Designing a minibinder for a Streptomyces NIPSNAP domain-containing protein

Target sequence: MITEYRRYRCAPDDAPDLEHRFRHLAAPLFAAHGFRVAGAWTPARTGAAGDFLYAVHWSDTQAMAEGWQRFRDDPAWQRGRRHPRYERLRPEITSTAWRPADFLGPAGRR

Starting binder: QELSDKEMLELMLREIKEMKRYLKRERRRNHHHHHHHHHHHHHHREEKLAFAEFMVDIFEERIKTTDPRRNRRHFEIFVKYVMSLLQ

Computed backbone of the complex, before any changes:
């Protein structure tokens, strides 16, 4: 199992539309594709509009690559992201993938 | 009771058709009431209704192009989501 962390950043003026796209287009499509979204977060500081993080669990790096390929090729995503409300959004997206570490003991069991 | 994938798809498509009909009526009603209104209030309502209609179309595309089993559970989530946009 691996966990991918994806961080989105945009200008504050674009934040309402970016959050709207995530809430109403991306997240429902993640669910439709069976993505295991572990959570989503904003920075703990005030005034952090346009900055958020979410995590996805994948069985391995191949599953991650295939999952994103299916999502990117989904006509619903392609058409939805071109809606006039969203089409100019150009967030900076970073992605890192991590394997479980054993530093805290049996981390895969709670 | 377990419905077949085909039966579930047919039910989802029927509910989508009903939602589309309802949304078209609400948009026409909103257009007929717009005259010398504050443009922010009118634009927000029109945008909300148009977006709901757009999302219904997106869901229809999805259920026709993805695994029916995955759409079954997500259909319930989608209906709740669309209804929340109308409130």
């Amino acid at each position: 199992m691996i966990t991918e962390y994806r961080r989105y950043r945009c200008a504050p003026d674009d934040a309402p539309d970016l959050e709207h796209r995530f809430r109403h287009l991306a997240a429902p499509l993640f669910a439709a594709h069976g993505f295991r979204v572990a959570g989503a977060w904003t920075p703990a500081r005030t005034g952090a509009a346009g900055d958020f993080l979410y995590a996805v669990h994948w069985s391995d790096t191949q599953a991650m690559a295939e999952g994103w390929q299916r999502f990117r090729d989904d006509p619903a995503w392609q058409r939805g992201r071109r809606h006039p409300r969203y089409e100019r959004l150009r967030p900076e997206i970073t992605s890192t993938a991590w394997r479980p570490a054993d530093f805290l003991g049996p981390a895969g069991r709670r | 009771q377990e419905l077949s994938d085909k039966e579930m798809l047919e039910l989802m498509l029927r509910e989508i058709k009903e939602m589309k009909r309802y949304l078209k009526r609400e948009r026409r009603r909103n257009h007929h009431h717009h005259h010398h209104h504050h443009h922010h209030h009118h634009h927000h309502r029109e945008e909300k209704l148009a977006f709901a209609e757009f999302m219904v179309d997106i869901f229809e595309e999805r259920i026709k192009t993805t695994d029916p089993r995955r759409n079954r559970r997500h259909f319930e989530i989608f209906v709740k989501y669309v209804m929340s946009l109308l409130q």

All structures and binding changes here come from a computational model of the interface, not from measurement.

1. The starting binder, the first incumbent, has no reliable placement on the target, so its contacts are unknown. Is it predicted to bind more weakly or more strongly with F51L/I58L/E61N in helix 2 and R70Q in helix 3? Result: More weakly, by prediction. The variant has no dependable placement either, so the comparison is tentative and contacts cannot explain it.

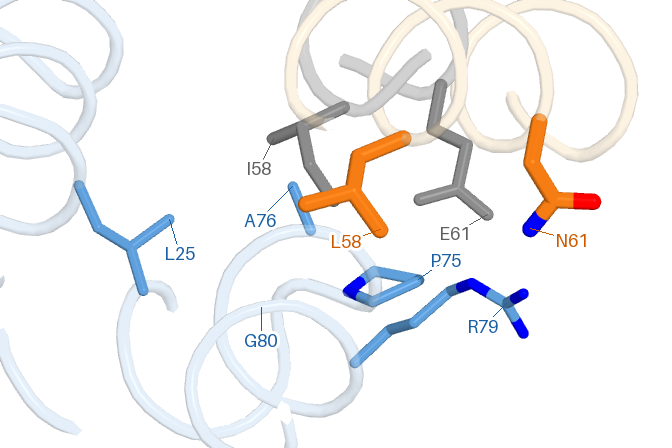
Binder changes I58L/E61N near target L25, A76 and R79, with old side chains gray, new ones orange and target residues blue. The close-ups each come from a single predicted structure, whose polar contacts are dashed; some don't hold up in repeat predictions, and the text doesn't count them.

2. Can a variant with F54M/E61Q/R62Y in helix 2 and Y81W in helix 3 out-bind the incumbent in the model? Result: No, it is predicted to fall short. Again neither binder settles convincingly on the target, leaving the cause unknown.

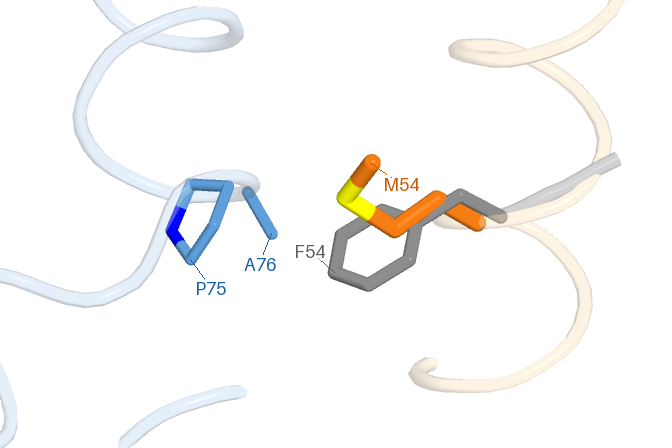
F54M near target P75 and A76, with the old binder laid onto the new pose.

3. Could H43R/F51Y in helix 2, together with F78M/Y81H in helix 3, weaken the modelled interaction? Result: Unlikely; it should strengthen it greatly, and this variant becomes the incumbent. A well-defined interface appears. Binder Y51 nestles among target H20, H24, H83 and Y86, hydrogen-bonding to the H24 backbone and to Y86. Binder H81 lies against target H24 and P28 and hydrogen-bonds to H24. R43 and M78 make no lasting target contact. Rings that also carry polar groups plausibly suit this histidine-rich patch, though no change is tested alone.

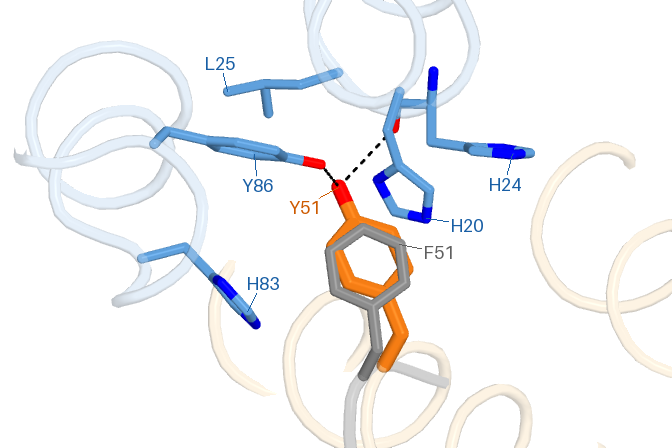
F51Y among target H20, H24, H83 and Y86.

4. In helix 2, binder D57 has a backbone hydrogen bond with target R79, and E61 forms a salt bridge with the same arginine. Weaker or stronger in the model: the binder with D57E/E61K? Result: Much weaker, as predicted binding goes, with no reliable pose. Lysine puts a positive charge where an acid paired with R79, a likely cause, although D57E may contribute.

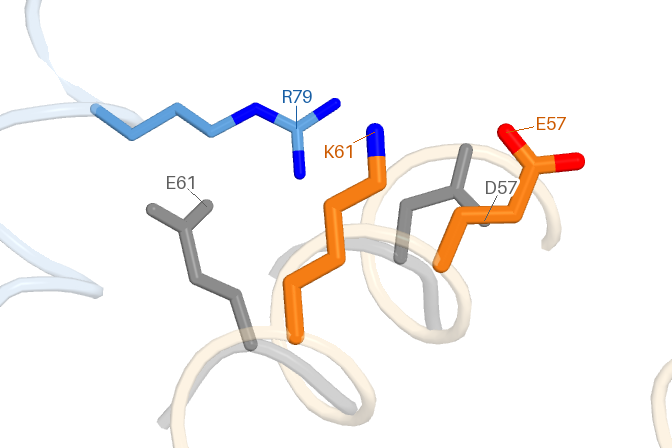
D57E/E61K near target R79, laid onto the incumbent's pose.

5. Binder F54, in helix 2, rests on target G80 and H83, while H81 hydrogen-bonds to target H24 and touches P28. Can the F54L/H81Y variant beat the incumbent's predicted binding? Result: No, it is expected to fall far short, and its placement becomes uncertain. Leucine lacks a flat ring to lay over glycine, and tyrosine may be too long to reproduce histidine's hydrogen bond.

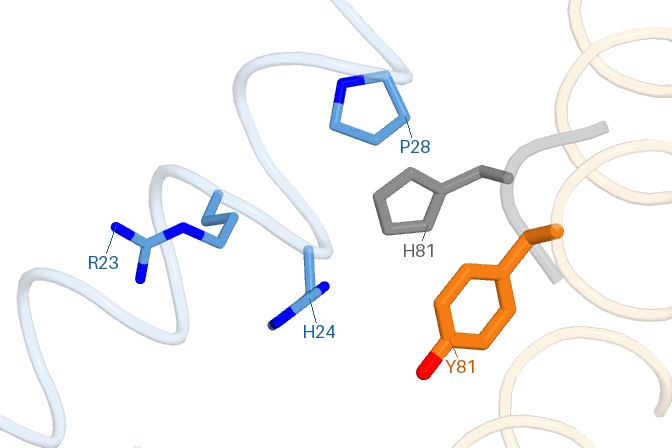
H81Y near target R23, H24 and P28, laid onto the incumbent's pose.

6. Binder Y51 fills the target's histidine patch, I58 touches target A76 and R79, E61 pairs with R79, and L85 in helix 3 leans on target H24. Could Y51E/I58L/E61F/L85I weaken the interaction? Result: Yes, the prediction is far weaker binding, without a trustworthy pose. Losing both the tyrosine ring and the acid facing R79 could explain it, and the subtler aliphatic swaps cannot be judged separately.

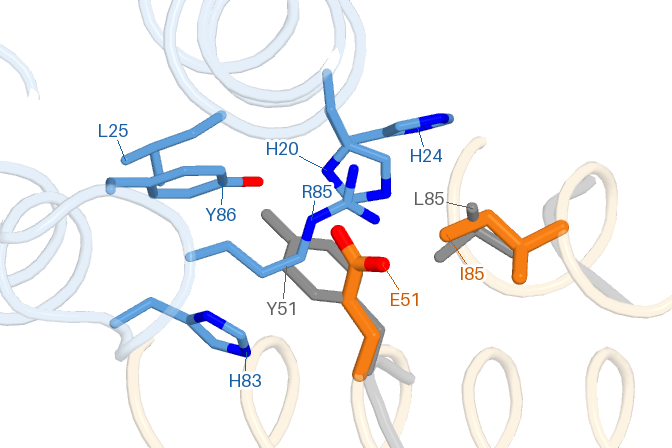
Y51E/L85I near target H20, H24, H83 and Y86, laid onto the incumbent's pose.

7. Binder M55, in helix 2, only grazes target H24 and L25, and D57 meets target R79 through a backbone hydrogen bond. Is the binder with M55N/D57E expected to be weaker or stronger? Result: Far weaker in the prediction, and no longer reliably docked. Those modest contacts hardly explain so large a drop. Methionine may help support the binder's own helices, or the longer acid may fit poorly.

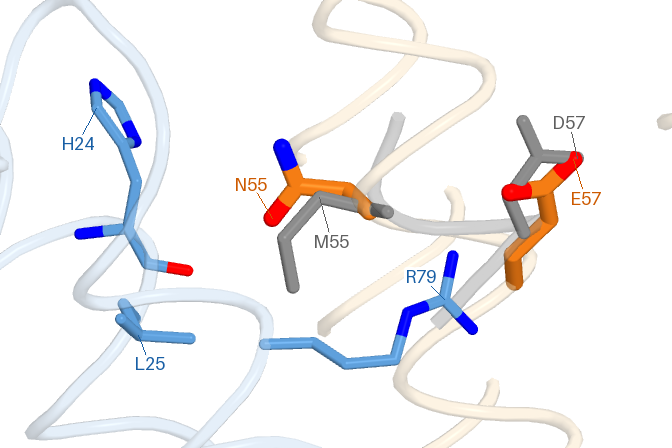
M55N/D57E near target H24, L25 and R79.

8. Binder M55 and L85 both lie by target H24, the former only brushing it. Can the M55L/L85G variant out-bind the incumbent? Result: No, its computed binding is far weaker and its pose doubtful. Glycine removes the side chain that covered H24 and tends to destabilize helices, which makes it a reasonable suspect, though M55L is not cleared.

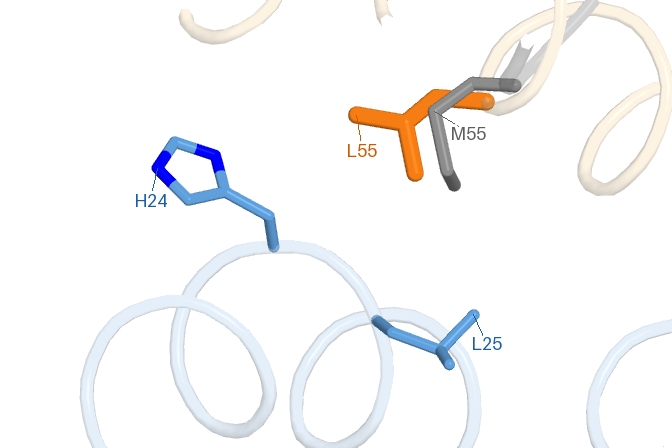
M55L near target H24 and L25.

9. Binder E61 pairs with target R79, and I77 in helix 3 sits against target P28, A31 and A32. Could shortening both, with E61D/I77V, weaken the interaction? Result: Unlikely; predicted binding is much stronger, and this variant is the new incumbent. D61 keeps the salt bridge and V77 keeps the same partners. Binder F59 now reaches target L29, H74 hydrogen-bonds to target D74, and R73 rests on target A32. Lost are binder I58's contact with target A76 and the backbone hydrogen bonds of D57 with target R79 and of R73 with target A31. Shorter side chains may let the helices seat better, but the credit cannot be divided.

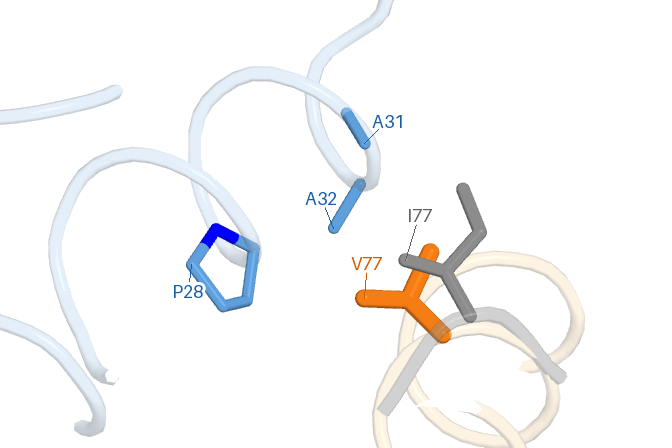
I77V against target P28, A31 and A32.

10. Binder Y51 occupies the histidine patch, F59 touches target L29, D61 pairs with target R79, and V77 covers target P28, A31 and A32. Weaker or stronger: the binder with Y51D/F59V/D61E/V77S? Result: Predicted to be far weaker, with no settled pose. Glutamate at 61 supported an interface earlier, so stripping aromatic and nonpolar surface from the other positions is the likelier cause.

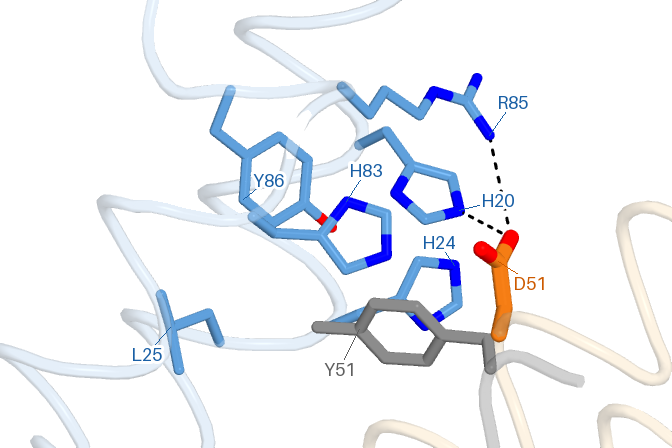
Y51D near target H20, H24, H83 and Y86.

11. Binder S4, in a loop, and A50, in helix 2, make no stable target contact. F54 rests on target G80 and H83, and L85 on target H24. Can S4T/A50S/F54Y/L85M out-bind the incumbent? Result: No, it falls short in the prediction. Y54 keeps the old contacts and adds hydrogen bonds to the backbone of target R79 and H83, while M85 still touches H24. Binder I58 and F59 reach target A76, and R73 regains its bond to target A31. These contacts do not explain the decline; extra hydrogen bonds need not improve a design.

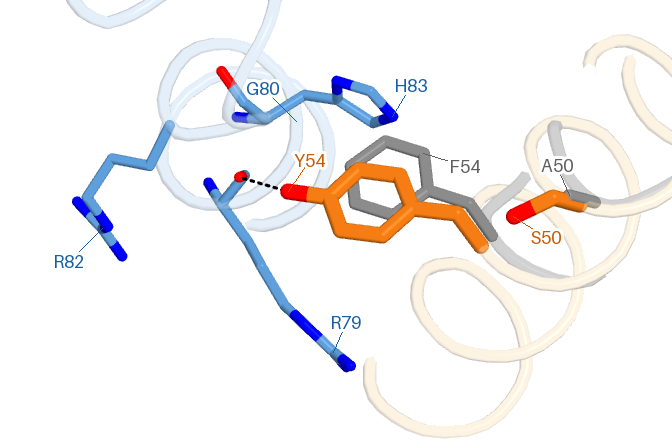
A50S/F54Y near target R79, G80 and H83.

12. Binder F54 covers target G80 and H83, I58 touches target R79, and V77 meets target P28, A31 and A32. M78 has no regular target partner. Could F54H/I58V/V77I/M78I weaken the interaction? Result: Yes, it likely weakens it greatly, and the model cannot place the variant securely. Smaller side chains at 54 and 58 may loosen helix 2's hold around R79 and G80, though the helix 3 changes could also matter.

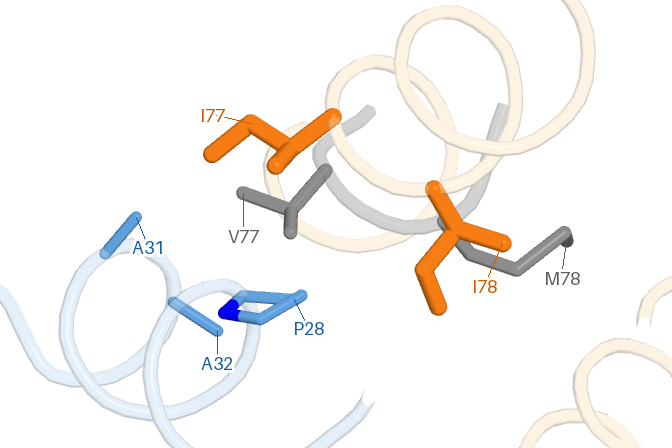
V77I/M78I near target P28, A31 and A32, laid onto the incumbent's pose.

13. Binder H74, in helix 3, touches target A32 and H33 and hydrogen-bonds to target D74, while F54 lies on target G80 and H83. Is modelled binding weaker or stronger with F54H/H74F? Result: Much weaker by prediction, although the pose remains defined. H54 keeps H83 but loses G80. F74 adds target L29 but cannot hydrogen-bond to D74. Binder D57 and I58 recover their earlier links to target R79 and A76, which apparently do not compensate.

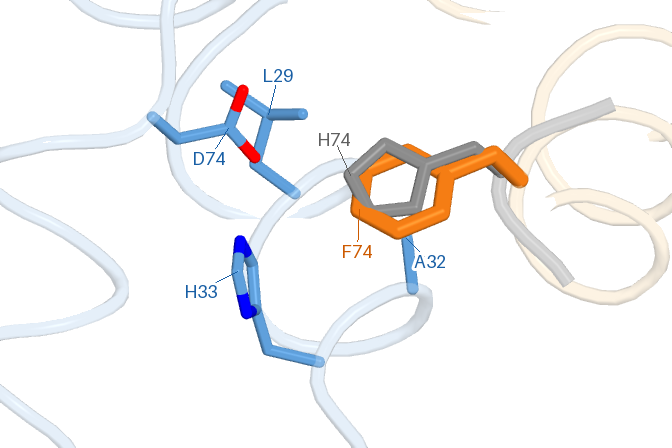
H74F near target L29, A32, H33 and D74.

14. Binder M12, in helix 1, makes no consistent target contact. Y51 hydrogen-bonds to target H24 and Y86, H74 bonds to target D74, and V77 sits by target P28. Can M12R/Y51F/H74F/V77I out-bind the incumbent? Result: No, it is predicted to bind more weakly. F51 and I77 keep their neighbours, but the hydrogen bonds from 51 and 74 vanish, a plausible cause. F74 touches target L29, A32 and A76, and binder F59 loses L29, among other small shifts. H74F accompanies a milder drop here, hinting that F54H drove much of the previous one.

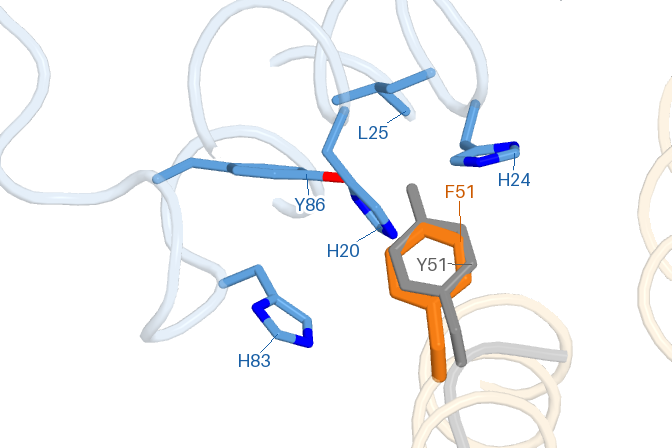
Y51F among target H20, H24, H83 and Y86.

15. Binder F54 lies over target G80 and H83, whereas V82 in helix 3 has no persistent target contact. Could F54H/V82I weaken the interaction? Result: Yes, a large loss is predicted, along with an unreliable pose. Only F54H alters a direct contact, so its smaller, more polar ring is probably responsible, though I82 could disturb the binder's own packing.

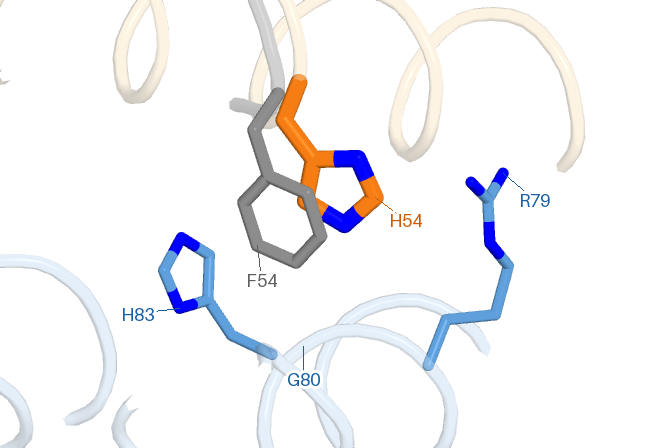
F54H near target R79, G80 and H83, laid onto the incumbent's pose.

16. Binder H44 in helix 2 and S84 in helix 3 do not steadily engage the target, while Y51 and F54 both touch target H83. Weaker or stronger: the binder with H44E/Y51M/F54Y/S84K? Result: Far weaker as computed, with no clear docking position. Y54 was compatible with a defined interface in variant 11, so suspicion falls mainly on M51, which has neither ring nor hydroxyl.

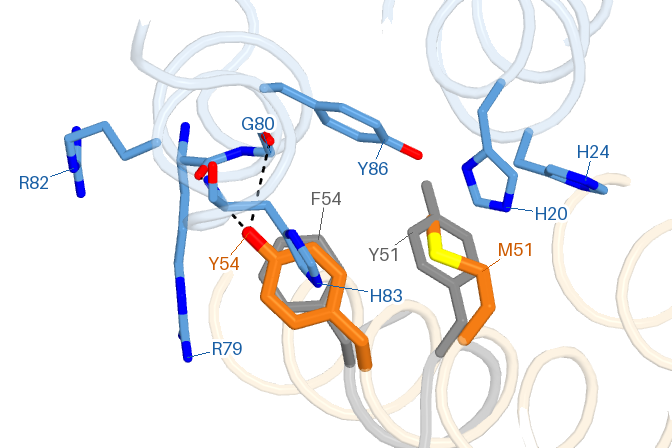
Y51M/F54Y near target H20, H24, G80, H83 and Y86.

17. Binder F54 and I58, a helical turn apart, cover target G80, H83 and R79. Can the F54H/I58V variant out-bind the incumbent? Result: No, it is predicted to fall well behind, and its pose is uncertain. The helix 3 changes of variant 12 are thus not needed for a large drop. Reduced nonpolar coverage of this target helix is a likely reason.

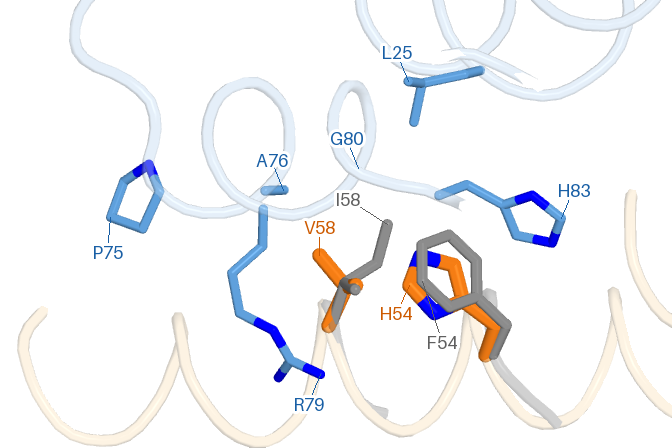
F54H/I58V near target A76, R79, G80 and H83, laid onto the incumbent's pose.

18. Binder F54 touches target G80 and H83, F59 touches target L29, V77 covers target P28, A31 and A32, and H81 bonds to target H24. Could F54L/F59L/V77A/H81F weaken the interaction? Result: Yes, modelled binding drops sharply and the placement is lost. Nonpolar contacts shrink on both helices and position 81 can no longer form its hydrogen bond, so several causes are possible.

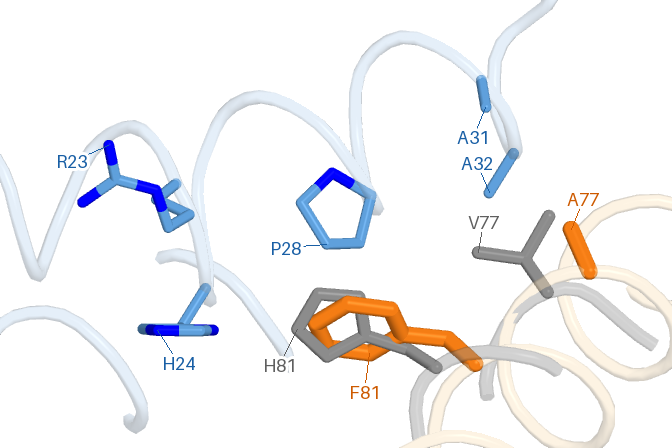
V77A/H81F near target H24, P28, A31 and A32, laid onto the incumbent's pose.

19. In helix 3, binder R73 rests on target A32, and H81 touches target P28 and hydrogen-bonds to H24. Is the binder with R73M/H81F weaker or stronger? Result: Predicted to be much weaker, with no dependable pose. Phenylalanine keeps a ring but lacks histidine's nitrogens, which suggests that the bond to H24 matters, although R73M may share the blame.

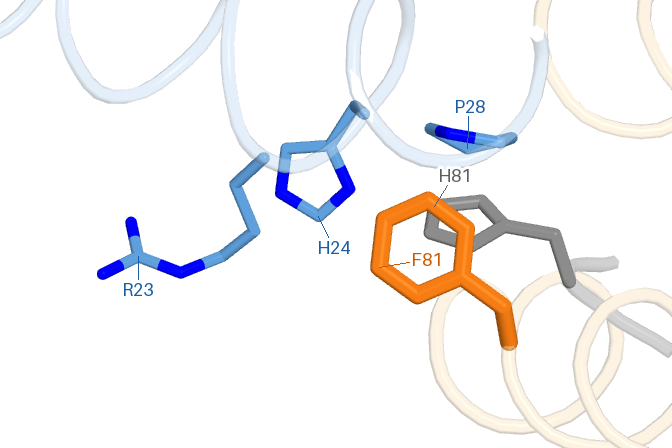
H81F near target R23, H24 and P28.

The best design is variant 9, which carries H43R/F51Y/E61D/I77V/F78M/Y81H and is predicted to bind far more strongly than the start.

Final binder: QELSDKEMLELMLREIKEMKRYLKRERRRNHHHHHHHHHHHHRHREEKLAYAEFMVDIFEDRIKTTDPRRNRRHFEVMVKHVMSLLQ

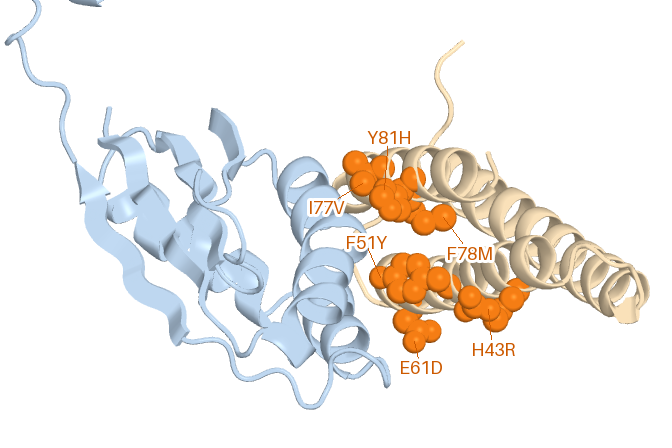
The final complex, with the target pale blue, the binder pale orange and side chains that differ from the start as orange spheres.

For this target, the predictions favor an interface carried by binder helices 2 and 3. Because changes always came in groups, each preference is an inference. Around target H24 they favor polar rings: Y51, which also engages target H20, H83 and Y86, and H81, with a nonpolar L85 alongside. Target G80 and H83 appear to suit binder F54. Charge is complementary nearby, with binder D57 and D61 pairing with target R79, and binder R62 with target D74, which also hydrogen-bonds to binder H74. Nonpolar contacts complete the surface: binder V77 on target P28, A31 and A32, M55 on P28, F59 on L29, I58 along R79, and the R73 side chain on A32.

The predictions argue against losing the ring or hydroxyl at binder position 51, histidine or leucine at 54, losing the acid at 61, and larger rings in place of H74 or H81. They also discourage trimming V77 or L85 to very small side chains.